The target was a DUF3349 domain-containing protein from Actinomycetota: MADNSNILNNVLGWLHEGYPEGVPQKDYFPLLALLVRSLSEEEVVKAAQTVLKGSDSDTVTPEEIRAAIHLVTEREPNPEEIHQVAARLASVGWPLATAAN

We started from this antibody Fv, numbered sequentially along each chain: VH: DVQLQESGPSLVKPSQTLSLTCSVTGDSITRGEWSWIRKFPGNRLEYMGYVFYNGDTGYNPSLKSRISITRDTSKNQYYLDLNSVTTEDTATYYCANTYRGYWGQGTLVTVSA VL: DIVLTQSPATLSVTPGNSVSLSCRASQSVMKGLHWYQQKSHESPRLLIKFATTLESGIPSRFSGSGSGTDFTLSINSVETEDFGMYFCQQLWFDPSTFGGGTKLEIK

Every structure and binding outcome here is a computational prediction, not a measured result.

The first design combined H:D27T in the heavy chain with L:G32A and L:F93S in the light chain. H:Asp27 had grazed the target's Ser55 and Asp56 (target residues take no prefix), while the other two had no lasting contact. The variant's affinity was estimated to be higher than that of the start, making it the running best. L:Ala32 now rested on Leu71, which L:Trp92 released, and H:Glu33 gained a backbone hydrogen bond with Lys53. The added methyl may have filled a gap, but no single change could be credited.

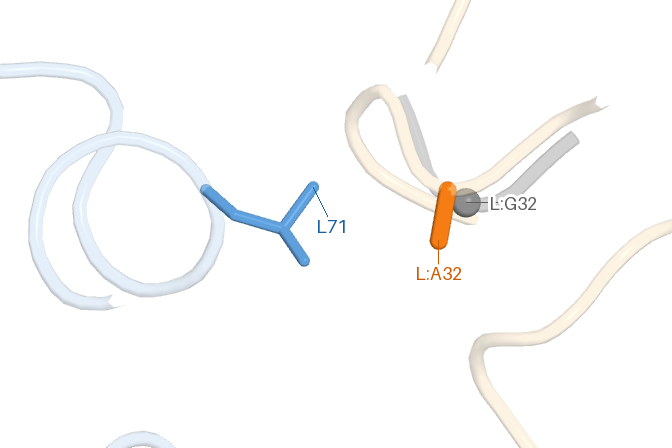
L:G32A beside Leu71, with the old side chain gray, the new one orange and the target blue. In every panel, a dashed line is a polar contact in that particular model; the text counts only contacts that most of the models share.

Next came H:R31D, H:E33A and H:R100S, replacing residues that formed salt bridges with Asp58, Lys53 and Asp56, respectively. The predicted consequence for complex formation was a large loss. The model could not place the binder reliably, plausibly because three charge pairs were gone and an acid now faced an acidic loop.

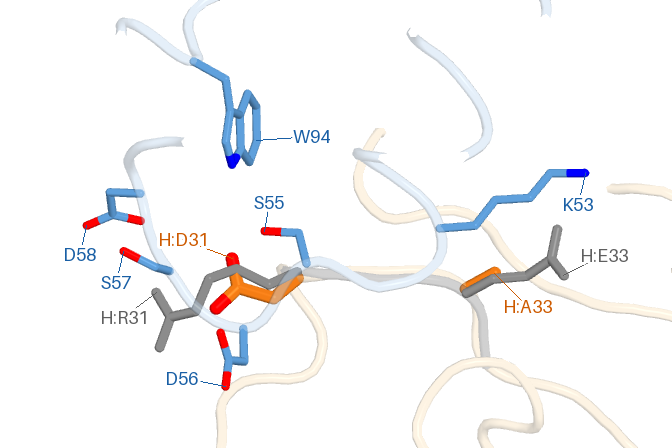
H:R31D and H:E33A overlaid on the earlier pose, near Lys53, Asp56 and Asp58.

H:F52L exchanged a ring lying against the target's Leu52 and Lys53 for a smaller, branched side chain. In terms of modelled binding, this made the binder superior to the running best, and it was kept. The leucine touched only Lys53, so the contacts did not explain the gain; perhaps it fitted more easily.

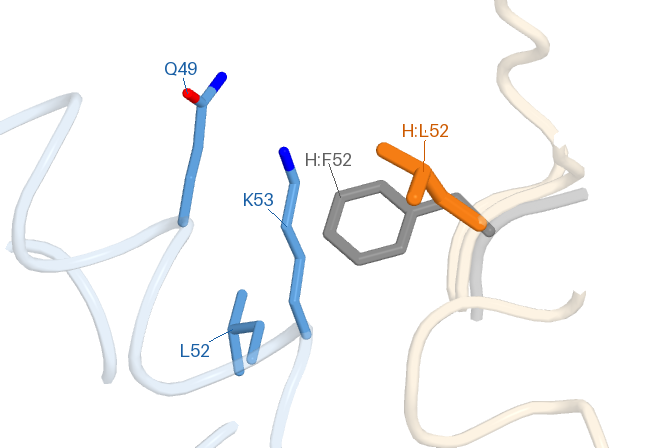
H:F52L with the target's Gln49, Leu52 and Lys53.

The following design carried H:T27D, H:Y99F and L:M30G. H:Thr27 had no regular partner, H:Tyr99 lay against Lys53 and Gly54, and L:Met30 against Glu74. With these changes in place, the target was predicted to be engaged far worse than by the running best. The binder shifted: H:Phe99 kept only Lys53, L:Gly30 scarcely reached Glu74, and H:Asp27 brushed Asp56. H:Tyr53 also left Trp94, and L:Ser67 lost its hydrogen bond to Glu74. Looser packing across both chains was a likely cause.

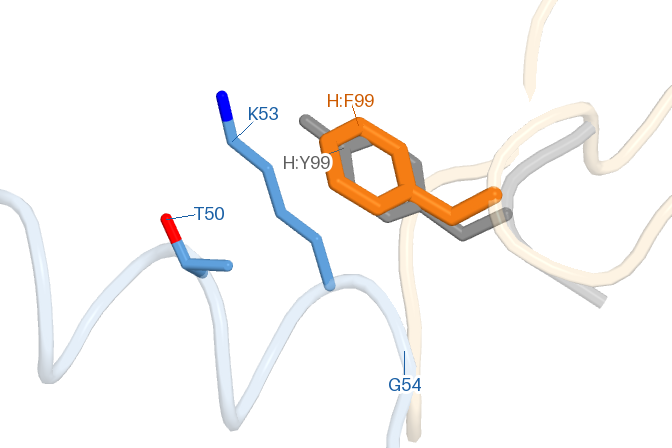
H:Y99F beside Thr50, Lys53 and Gly54.

H:L52Y put a ring back where the leucine leaned on Lys53. Set against the running best, this variant was computed to be a much weaker binder. No dependable arrangement of the complex emerged. With leucine ahead of both phenylalanine and tyrosine, space here seemed limited, and the extra hydroxyl may have been especially hard to accommodate.

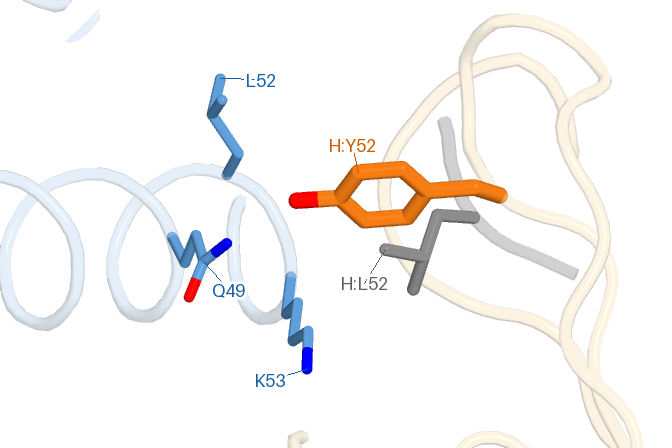
H:L52Y near the target's Gln49, Leu52 and Lys53.

L:M30R placed a positive charge where methionine had rested against Glu74. Per the model, it probably enhanced recognition of the target, and it joined the running best. The arginine kept that packing, formed a salt bridge with Glu74 and donated a hydrogen bond to the Val72 backbone. Those additions apparently outweighed the loss of the hydrogen bond from L:Ser67 to Glu74.

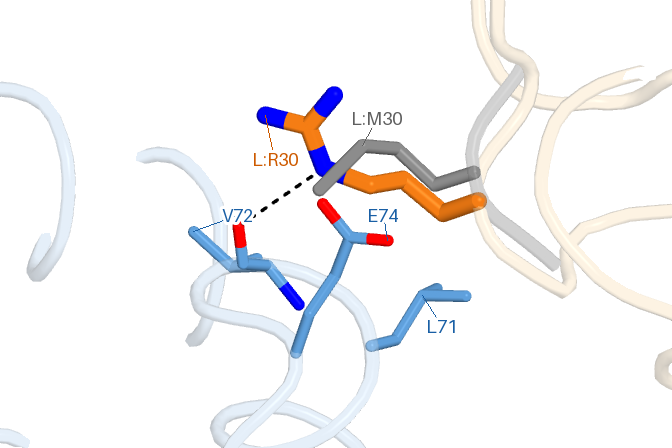
L:M30R with Leu71, Val72 and Glu74.

Next door, L:K31F replaced a lysine that only skimmed Leu71. The variant's affinity was estimated to be lower than that of the running best. The phenylalanine did make contact with His70 and Glu74, but trading a positive charge for a greasy ring beside a carboxylate may have cost more than the packing returned.

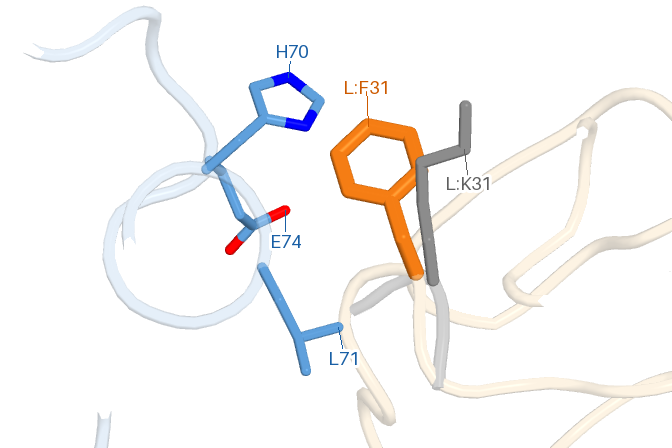
L:K31F beside His70, Leu71 and Glu74.

H:Y53W enlarged an aromatic residue that sat against the target's Leu52 and Trp94. The computed effect on complex formation was negligible, and the tyrosine stayed. Tryptophan held both contacts and added Lys53, while H:Leu52 lost its own contact with that lysine. One interaction seemed simply to have replaced another.

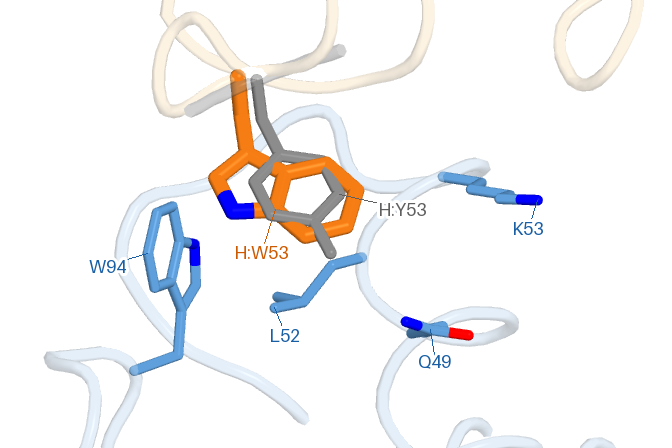
H:Y53W among the target's Leu52, Lys53 and Trp94.

L:W92V shrank a residue in the third light-chain binding loop that covered Lys46, Leu71 and Val72 and made a backbone hydrogen bond to Lys46. For predicted binding, this left the design far inferior to the running best. Valine found no stable contact, and L:Arg30 lost both its salt bridge and its hydrogen bond. The large ring probably steadied that neighbor as well as covering a hydrophobic patch.

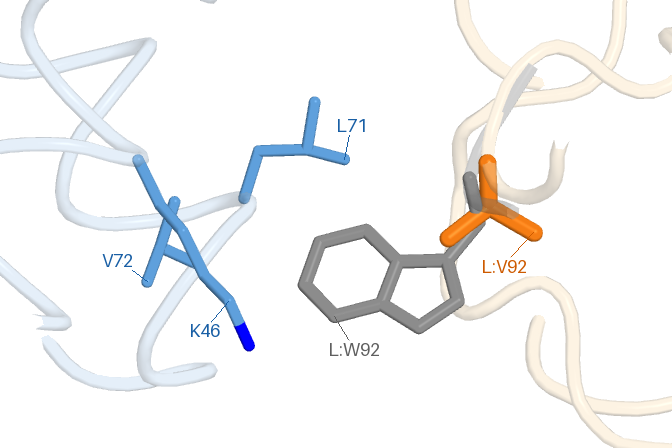
L:W92V with Lys46, Leu71 and Val72.

L:W92Y offered the same three target residues a different aromatic ring. With tyrosine in place, the modelled binder engaged the target less well than the running best did. It packed against Lys46 alone, although L:Arg30 gained a hydrogen bond to the Leu71 backbone. The order of tryptophan, then tyrosine, then valine suggested that broad, flat surface mattered here.

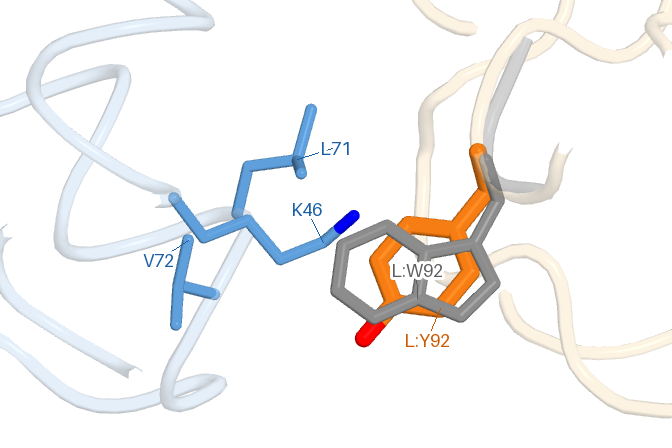
L:W92Y facing Lys46, Leu71 and Val72.

Then came H:T27D, H:R31K and L:A32G together. H:Thr27 had been just within reach of Asp56, H:Arg31 lay along Asp56 and Ser57 and paired with Asp58, and L:Ala32 touched Leu71. Compared with the running best, the variant was predicted to bind far more weakly. Its placement was too uncertain to read contacts from. Two of the changes undid parts of the first design, which may have contributed, but their effects could not be separated from the lysine's.

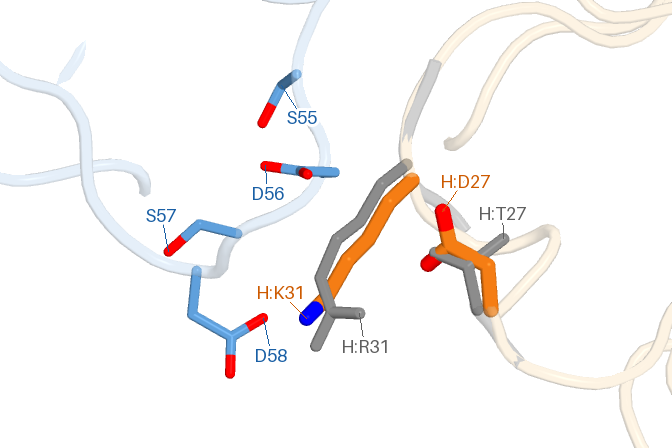
H:R31K and H:T27D overlaid on the earlier pose, beside Ser55 through Asp58.

H:G32V added a side chain to a glycine whose backbone was hydrogen bonded to that of the target's Leu52. According to the model, this probably impaired recognition severely. The bond survived and valine touched Lys53, Gly54 and Ser55, but H:Tyr99 lost its packing against Gly54, as did H:Arg100 against Asp56. The added bulk seemed to wedge the third heavy-chain loop away.

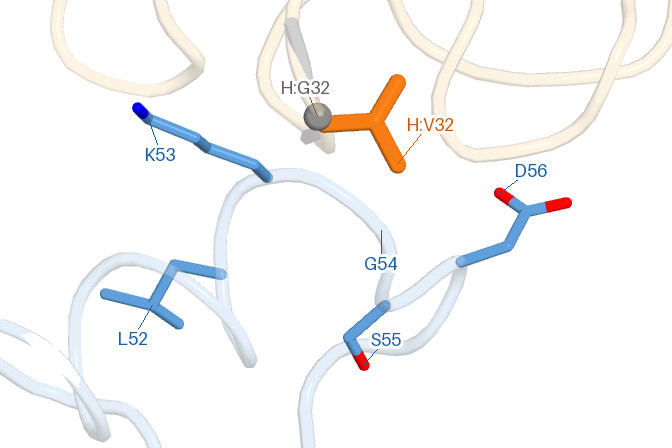
H:G32V along the target's Leu52 through Asp56.

H:G32W put a much larger residue at that same backbone contact. Estimated affinity fell far below that of the running best. Tryptophan kept the bond, met Lys53 and Gly54, and hydrogen bonded to the Ser55 backbone. However, H:Tyr99 lost Gly54, and H:Arg31 traded its packing on Asp56 and Ser57 for a hydrogen bond to the Ser57 backbone. Both replacements disturbed their neighbors, suggesting that glycine allowed a close approach.

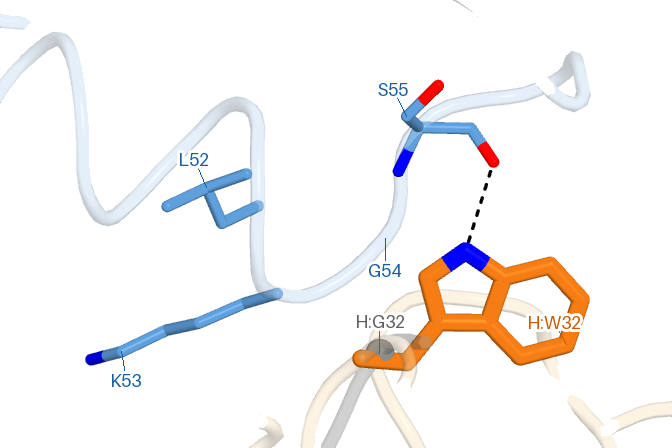
H:G32W along the target's Leu52 through Ser55.

H:T27I replaced the threonine at the fringe of Asp56 with a hydrophobic residue. In computed binding, the result was inferior to the running best. Isoleucine packed more fully against Asp56, perhaps shielding the carboxylate from water without offering a hydrogen bond in return.

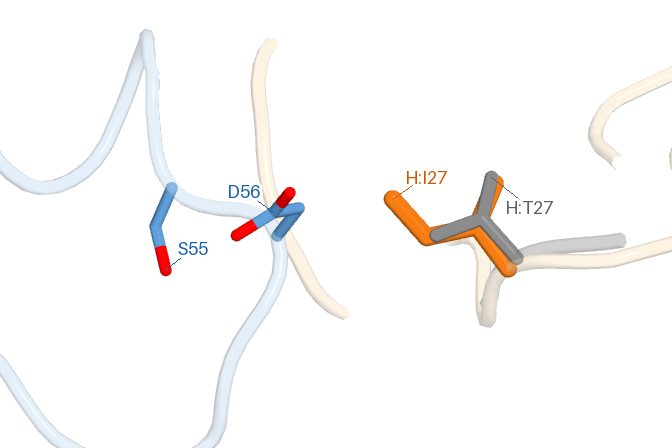
H:T27I beside Ser55 and Asp56.

Another design joined H:E33L, H:Y99L and L:A32V. H:Glu33 had paired with Lys53, H:Tyr99 had flanked Lys53 and Gly54, and L:Ala32 had met Leu71. With all three changed, the target was expected to be held far less well than by the running best. The model settled on no convincing complex. Depriving Lys53 of both its counter-charge and an aromatic neighbor was one plausible cause, and crowding at Leu71 another.

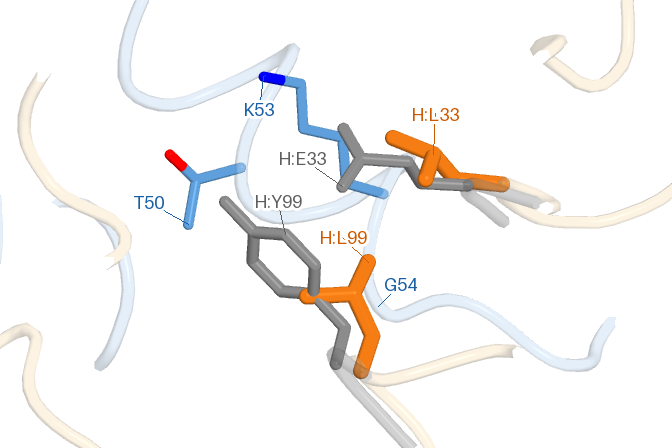
H:Y99L and H:E33L overlaid on the earlier pose, with Thr50, Lys53 and Gly54.

H:Y99W, H:R100H and L:W92V altered the third loop of both chains, where H:Tyr99 met Lys53 and Gly54, H:Arg100 met Gly54 and paired with Asp56, and L:Trp92 spanned Lys46, Leu71 and Val72. Beside the running best, this was a much weaker predicted binder. There was no trustworthy pose to inspect. Since L:W92V had been very costly alone, we learned little about the other two changes.

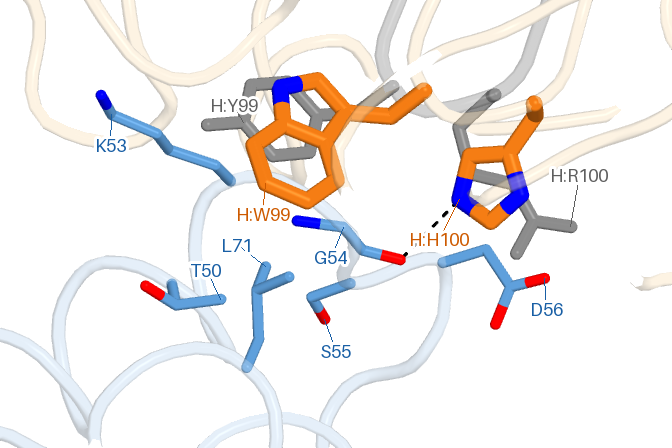
H:Y99W and H:R100H near Lys53, Gly54 and Asp56.

H:R31N removed the charge that paired with Asp58, shortening a side chain that also lay along Asp56 and Ser57. Per the model, it probably left recognition intact, and the running best kept its arginine. Asparagine preserved both packing contacts and hydrogen bonded to the Ser57 backbone, which may have compensated for the missing salt bridge.

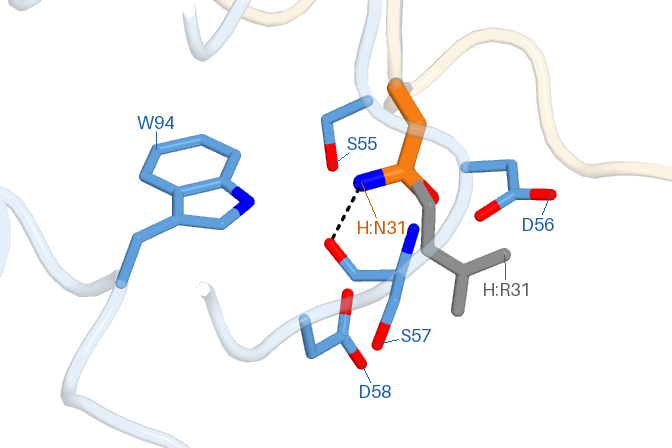
H:R31N with Asp56, Ser57 and Asp58.

H:Y53N put a small amide in place of the ring spanning the target's Leu52 and Trp94. Affinity was estimated to be far lower than that of the running best. Asparagine reached only Trp94. Because tryptophan had been tolerated, this hydrophobic patch appeared to need a large side chain touching both residues.

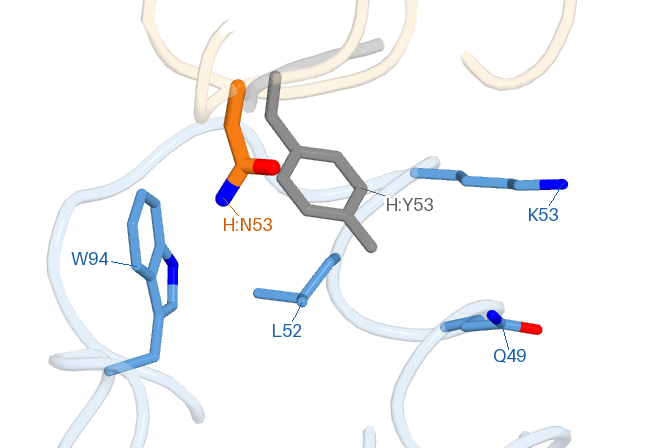
H:Y53N beside the target's Leu52 and Trp94.

The best design overall therefore carried H:D27T, H:F52L, L:M30R, L:G32A and L:F93S. It was predicted to bind far better than the start, with moderate confidence in the modelled interface.

Its sequence was: VH: DVQLQESGPSLVKPSQTLSLTCSVTGTSITRGEWSWIRKFPGNRLEYMGYVLYNGDTGYNPSLKSRISITRDTSKNQYYLDLNSVTTEDTATYYCANTYRGYWGQGTLVTVSA VL: DIVLTQSPATLSVTPGNSVSLSCRASQSVRKALHWYQQKSHESPRLLIKFATTLESGIPSRFSGSGSGTDFTLSINSVETEDFGMYFCQQLWSDPSTFGGGTKLEIK

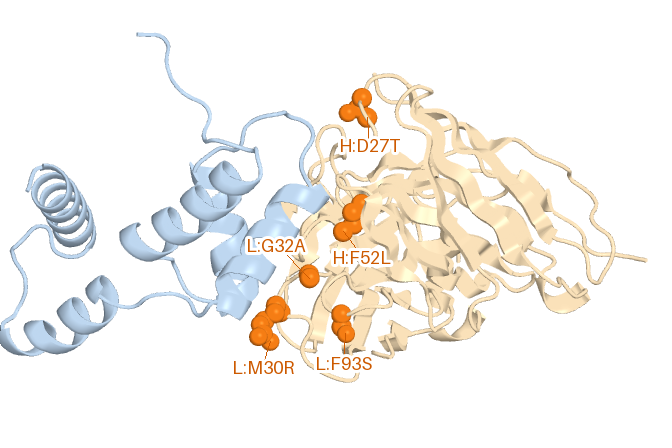
The final complex, with the target pale blue, the binder pale orange and the side chains that differ from the start as orange spheres.

So what did this target want from a binder? In the heavy chain, the predictions favored a close backbone pairing with the target's Leu52 and Lys53, made by H:Gly32 and H:Glu33, with the glutamate's charge, H:Leu52 and H:Tyr99 surrounding the lysine. They favored a large aromatic at H:53 for Leu52 and Trp94, and polar partners for the acidic loop: arginine or asparagine at H:31, and H:Arg100 at Asp56. The evidence for H:33, H:99 and H:100 came only from contacts and combined changes.

In the light chain, they favored tryptophan at L:92 across Lys46, Leu71 and Val72, and arginine at L:30 against Glu74, with L:Ala32 and L:Phe50 resting on Leu71. They disfavored bulk at H:32, rings at H:52, smaller residues at H:53 or L:92, and hydrophobic replacements beside the target's acids at H:27 or L:31. Extra contact alone was a poor guide, especially when it came at a neighbor's expense.